An arginine on a loop of the target sits among four side chains of a nanobody, meeting an aspartate, an asparagine and two tyrosines. The target is a predicted KH-domain RNA-binding protein from Methanopyri, possibly ribosomal, and the sequence here may be just one domain of it. All structures and binding effects below are computed, and none has been measured.

Target: MTQVKRLSGKERRALRARAVLLDPVVRIGKKGLTSGVIQEVDRQLEERGLIKVRFERNILRRYDRKELAEELARKVNAELIDVRGRTAVLFRPREGWRRFHGLSR

Starting nanobody: QVQLVESGGGLVQAGGSLRLSCAASRSLSSLINMGWYRQAPGKQRELVADIYFDSITVYADSVKGRFTIARDNAKNTAYLQMNSLKPEDTAVYYCNAVPLRSNSGPLWGQGTQVTVSS

Numbering runs sequentially along each chain, with no antibody scheme. That arginine is the target's R94, and its partners are the binder's D50, N96, Y37 and Y52. Nearby, the binder's CDR2 covers a largely hydrophobic patch formed by target L15, L50 and F91, while CDR3 lies along target E47, R48, L21 and L22. Each mutant is built from the parent sequence, meaning the best design so far, and compared with it.

Does binding survive Y52→N/S102→A intact? In CDR2, Y52 packs against target G49, F91 and P93 and hydrogen-bonds to the R94 backbone. In CDR3, S102 only grazes target R48.

Result: No, predicted binding weakens sharply, and the mutant has no reliable docked position. Losing the well-connected ring is the likelier cause, though this pair cannot separate the two mutations.

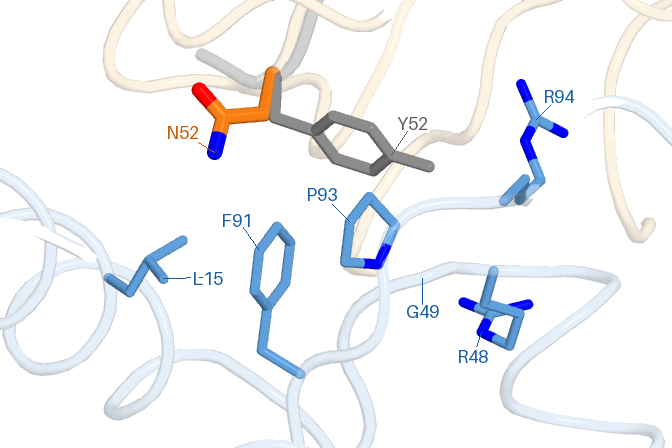
Y52→N overlaid on the parent's pose near target G49, F91, P93 and R94, with the old side chain gray, the new one orange and target residues blue. These views use one predicted model apiece and draw its polar contacts as dashes; the text goes by what most predictions agree on, which may be fewer bonds.

Does I56→T make the nanobody a weaker binder? I56, in CDR2, rests against target E11, L15 and F91.

Result: Yes, it is predicted to be much weaker. The model cannot place the mutant with confidence. Threonine brings a hydroxyl to a mostly greasy contact, where shedding water probably costs more than it returns.

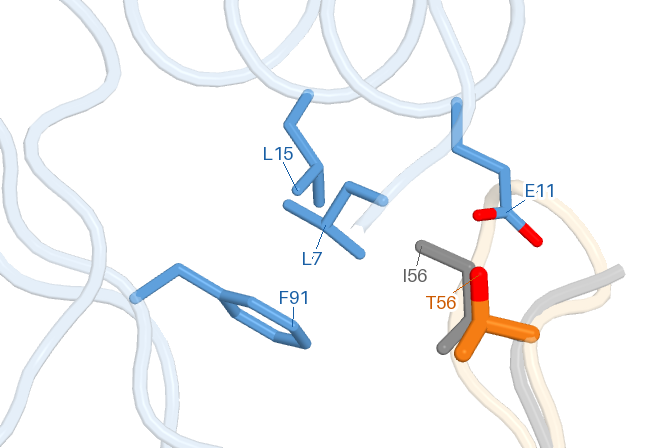
I56→T overlaid on the parent's pose, beside target L7, E11, L15 and F91.

What happens to affinity when I32→Q/S104→A is introduced? I32, in CDR1, brushes target L22, R48 and L50, while S104, in CDR3, makes no consistent contact.

Result: Predicted affinity rises greatly, and this mutant becomes the parent sequence. Q32 hydrogen-bonds to the backbone of target R48 and L50, and the backbone of A104 bonds to R48. Binder N33 also reaches the R48 backbone, Y52 picks up target L50, and R101 forms a salt bridge with target D23, although some packing on target P93, F91 and L22 is lost. The new hydrogen bonds around R48 plausibly explain the gain, but neither mutation can claim it alone.

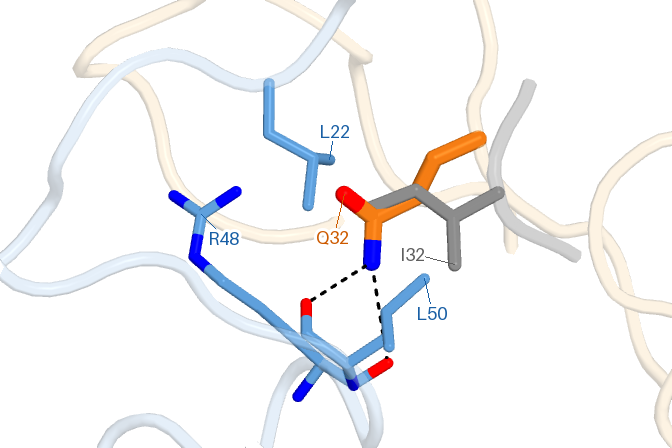
I32→Q with target L22, R48 and L50.

Does N33→T undermine what the parent sequence already does well? N33, in CDR1, supplies one of those hydrogen bonds to the target's R48 backbone.

Result: No, predicted binding keeps pace, and the parent stays. T33 only skims target R48 and R94, while binder F53 gains contact with target L22. The N33 bond seems dispensable when the replacement is small.

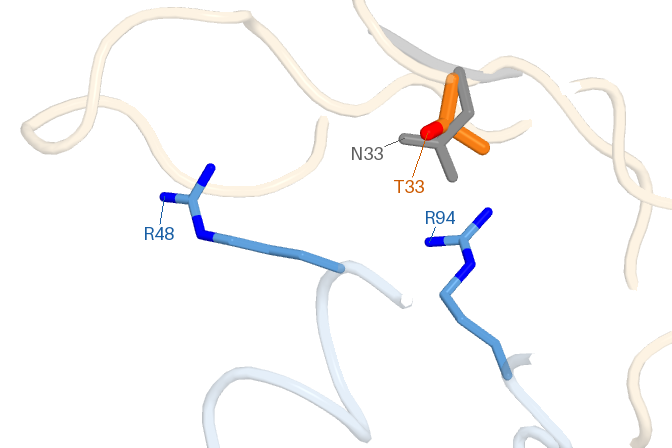
N33→T with target R48 and R94.

Which bin does V98→A belong in: stronger binder, weaker binder or no change? V98, in CDR3, packs against target R48.

Result: Weaker binder, by a wide predicted margin. Alanine hardly reaches R48, and the binder also loses N33's hydrogen bond and Y52's contact with target L50. Valine's two methyl groups probably brace the arginine and help keep the neighboring contacts aligned.

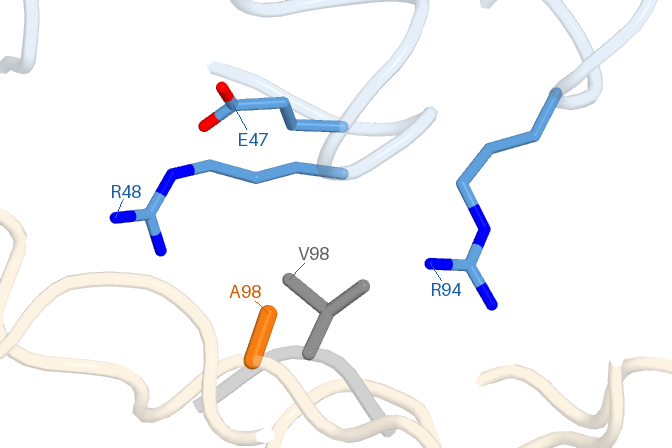
V98→A with target E47, R48 and R94.

Does binding survive S102→G intact? The binder's serine makes only glancing contact with target R48.

Result: Yes, predicted binding is about the same, and the parent is kept. G102 makes a backbone hydrogen bond to target D23 with no net benefit. The serine side chain appears to contribute little.

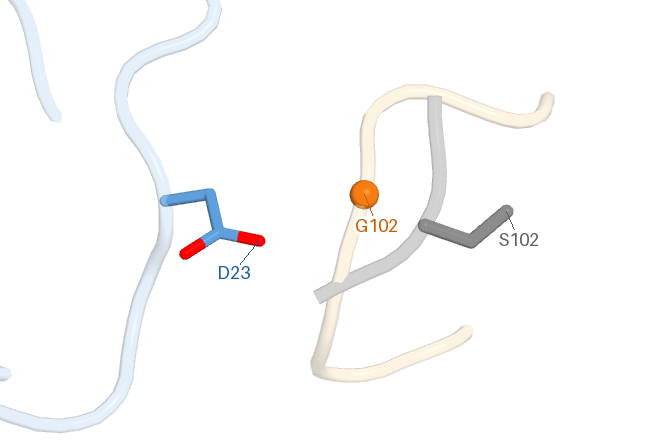
S102→G with target D23.

Does N33→Y make the nanobody a weaker binder? This puts a large aromatic ring in place of the asparagine that bonds to the target's R48 backbone.

Result: Yes, far weaker in the prediction. Y33 packs on target R48 and R94 and hydrogen-bonds to R94 and the E47 backbone. But the binder shifts: Y52 leaves target G49 and L50, and CDR2 picks up target R99 and F100. Since threonine is tolerated, bulk is the likely problem, with the ring making its own contacts at the expense of the wider fit.

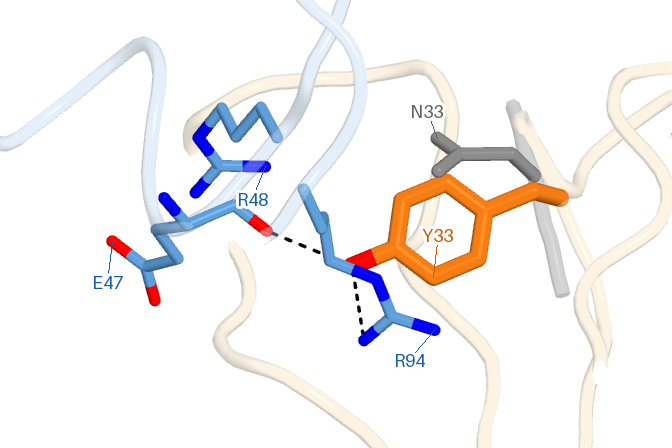
N33→Y with target E47, R48 and R94.

What happens to affinity when R101→K is introduced? R101, in CDR3, forms the salt bridge with target D23.

Result: Predicted affinity holds steady, so the parent remains. The binder moves, K101 just brushes target S35, and binder N33 loses its hydrogen bond. Lysine keeps the charge but not the salt bridge, which suggests that this pairing matters little.

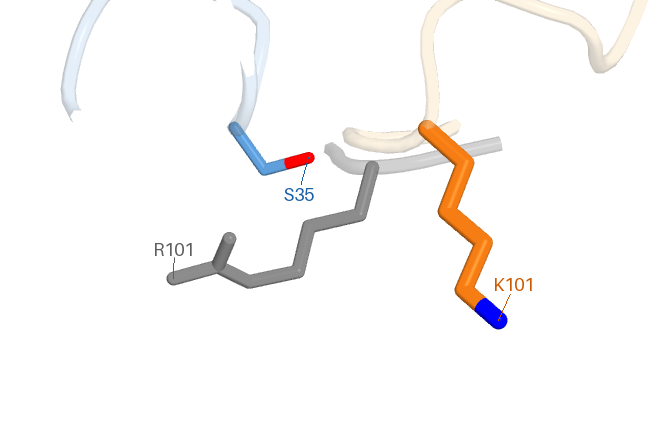
R101→K near target S35, with the parent overlaid on the mutant's pose.

Does F53→M undermine the parent's hold on the target? F53, in CDR2, lies against target L15, R18 and L50.

Result: Yes, predicted binding suffers badly. M53 finds no lasting contact and the binder shifts, breaking the bonds from Q32 and N33 to the target's R48 backbone and pulling Y37 off target R94. Methionine is hydrophobic too, but a flexible chain probably cannot replace a broad, rigid ring on this surface.

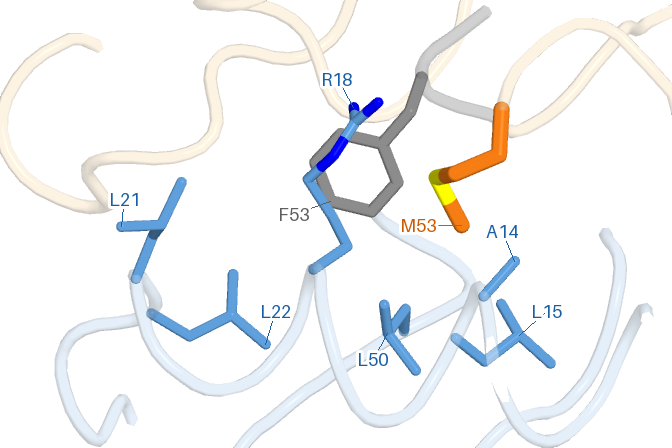
F53→M among target L15, R18, L22 and L50.

Is D50→Y a stronger binder, a weaker binder or no change? D50, in CDR2, forms the salt bridge with target R94.

Result: A weaker binder, as modelled. Y50 packs against R94 and hydrogen-bonds to it, and in the shifted pose binder L100 and R101 make backbone bonds to target R48. However, binder Y37, Y52 and F53 lose their contacts with target R94, L50 and L15, respectively. A neutral, bulky ring seems a poorer partner for this arginine than a compact negative charge.

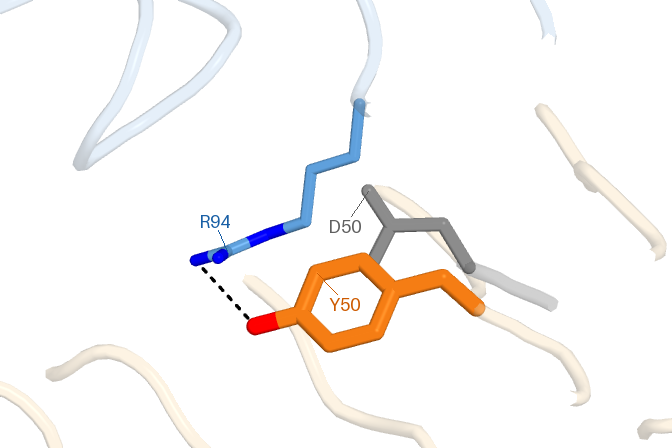
D50→Y with target R94.

Does binding survive F53→L intact? Here a branched hydrophobic side chain replaces the ring that covers target L15, R18 and L50.

Result: No, predicted binding drops steeply, and no dependable pose emerges. With both leucine and methionine falling short, the patch appears to need the size and flat shape of phenylalanine as well as its greasiness.

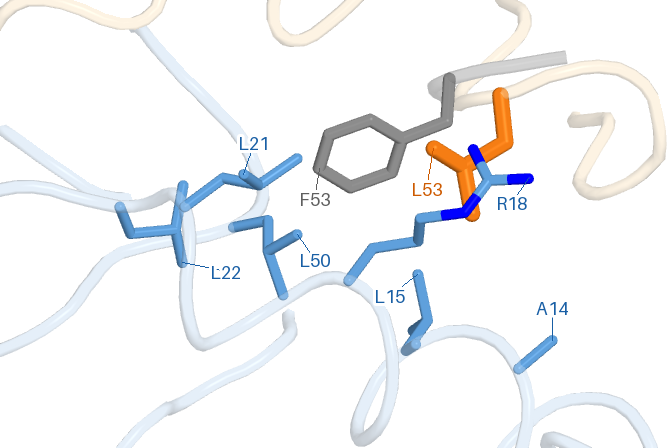
F53→L overlaid on the parent's pose, among target L15, R18, L22 and L50.

Does Y52→N on its own make the nanobody a weaker binder? In the current parent, Y52 contacts target G49, L50 and F91 and hydrogen-bonds to the R94 backbone.

Result: Yes, it is computed to be much weaker, again without a trustworthy pose. This mutation therefore needs no help from S102→A to do damage. Asparagine can make hydrogen bonds, but it probably lacks the reach and surface to span these residues.

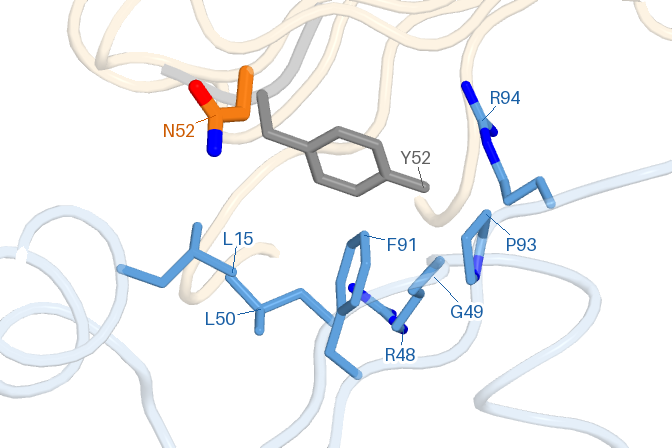
Y52→N overlaid on the parent's pose, near target G49, L50, F91 and R94.

What happens to affinity when N103→R is introduced? N103, in CDR3, touches target R48 only lightly.

Result: Predicted affinity rises, and this mutant is the new parent sequence. R103 makes a backbone hydrogen bond to target R48, but it also sits near the like charge of target R27, and binder R101 loses its salt bridge. The loop may settle better against R48, though the contacts do not fully explain the gain.

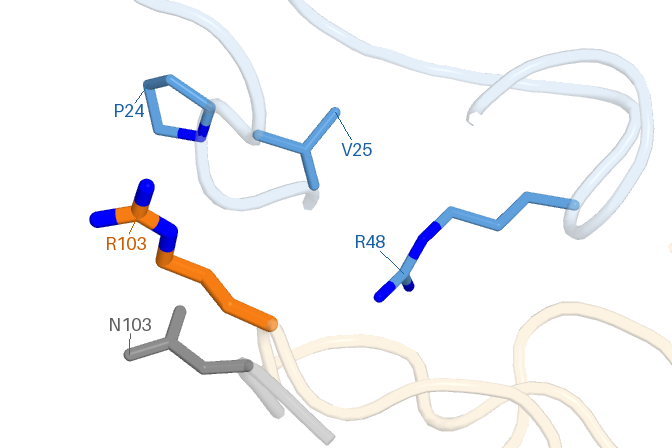
N103→R with target P24, V25 and R48.

Does N96→L undermine what the parent does well? N96, in CDR3, hydrogen-bonds to target R94.

Result: Yes, predicted binding is far worse. L96 packs on R94 but cannot hydrogen-bond to it. Binder N33 and R103 lose their bonds to target R48, and V58 leaves target K5. Restored bonds from binder Y52 and R101, and a new contact between binder W108 and target F100, do not compensate. The arginine's charged tip likely needs a polar partner here.

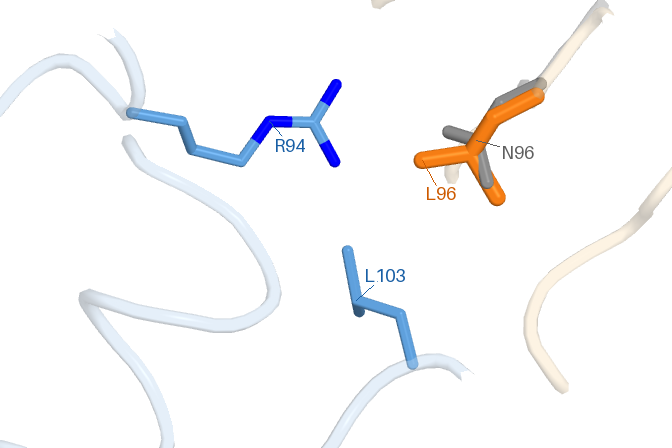
N96→L with target R94 and L103.

Where does A104→G fall: stronger binder, weaker binder or no change? A104 bonds to target R48 through its own backbone.

Result: No appreciable change is predicted, and the parent stands. Glycine keeps the bond, while binder R101 regains target D23 and binder T57 loses a backbone bond to target K5. The alanine's methyl group seems unnecessary, as would suit a contact made by the main chain.

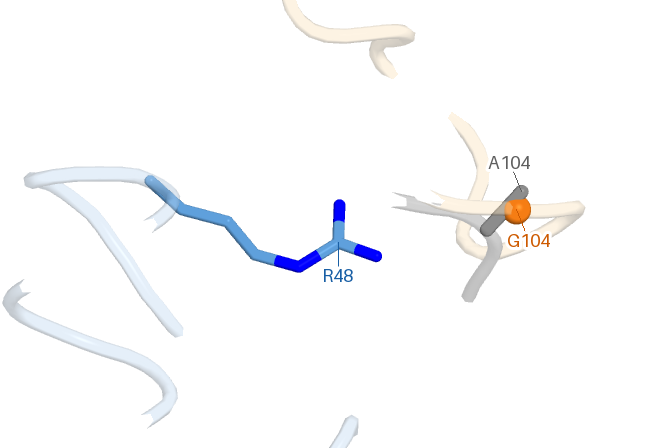
A104→G with target R48.

Does binding survive I56→V intact? In this parent, I56 packs against target E11 and L15.

Result: Yes, and predicted binding improves, making this mutant the parent sequence. V56 touches the same two residues, so the contacts do not show why it is better. The comparison with threonine is more telling, although that was tried in an earlier parent. The two have nearly the same shape, so the position probably accepts a smaller side chain provided it stays nonpolar.

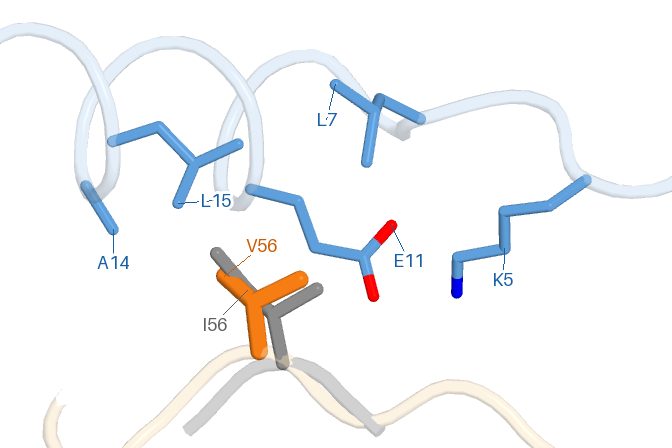
I56→V with target K5, L7, E11, A14 and L15.

Does N33→Y/Y52→V make the nanobody a weaker binder? N33 bonds to the target's R48 backbone, and Y52 lies against target G49, L50 and F91.

Result: Yes, far weaker by prediction, with no convincing docked position. Adding a ring at 33 evidently does not make up for removing one at 52. N33→Y is already costly alone in an earlier parent, so valine's share of the loss is unknown.

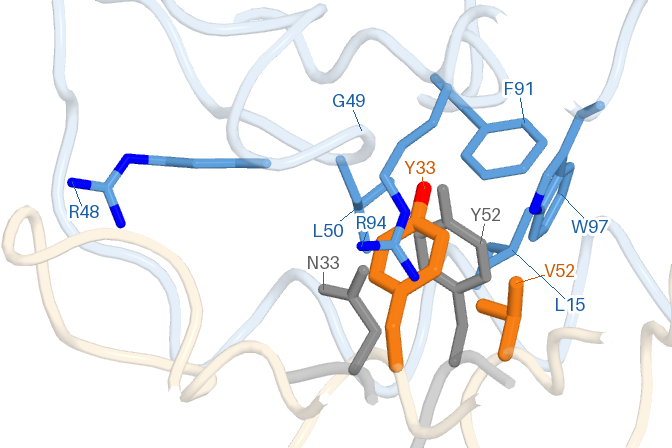
N33→Y/Y52→V overlaid on the parent's pose, near target R48, G49, L50, F91 and R94.

The best design overall carries I32→Q/I56→V/N103→R/S104→A. It is predicted to bind far better than the starting nanobody, with a confidently modelled interface.

Final nanobody: QVQLVESGGGLVQAGGSLRLSCAASRSLSSLQNMGWYRQAPGKQRELVADIYFDSVTVYADSVKGRFTIARDNAKNTAYLQMNSLKPEDTAVYYCNAVPLRSRAGPLWGQGTQVTVSS

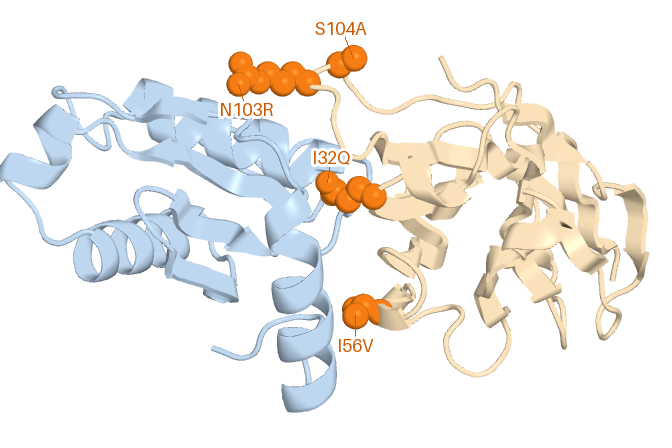
The whole final complex, with the target pale blue, the binder pale orange and side chains that differ from the start as orange spheres.

The predictions favor a binder that holds three parts of this target together. Target R94 is best met by a negative charge at binder position 50 and a polar amide at 96, with framework Y37 and L47 packed around it. The hydrophobic patch of target L15, L50 and F91 favors aromatic rings at binder positions 52 and 53, with a small nonpolar side chain at 56, where valine does best of those tried. Around target R48, the favored arrangement has V98 for packing, Q32 bonding to the target's backbone, and the backbone of binder residues 102 to 104 bonding to the arginine. Arginine is also preferred to asparagine at 103, for reasons that remain unclear.

The modelled interface tolerates conservative or small substitutions at binder positions 33, 101, 102 and 104. The predictions argue against a bulky ring at 33 or 50, losing either ring at 52 or 53, a hydroxyl at 56, a nonpolar residue at 96 and a smaller one at 98. They also counsel against trusting a new local contact when it comes at the cost of the CDR2 rings' hold on the hydrophobic patch.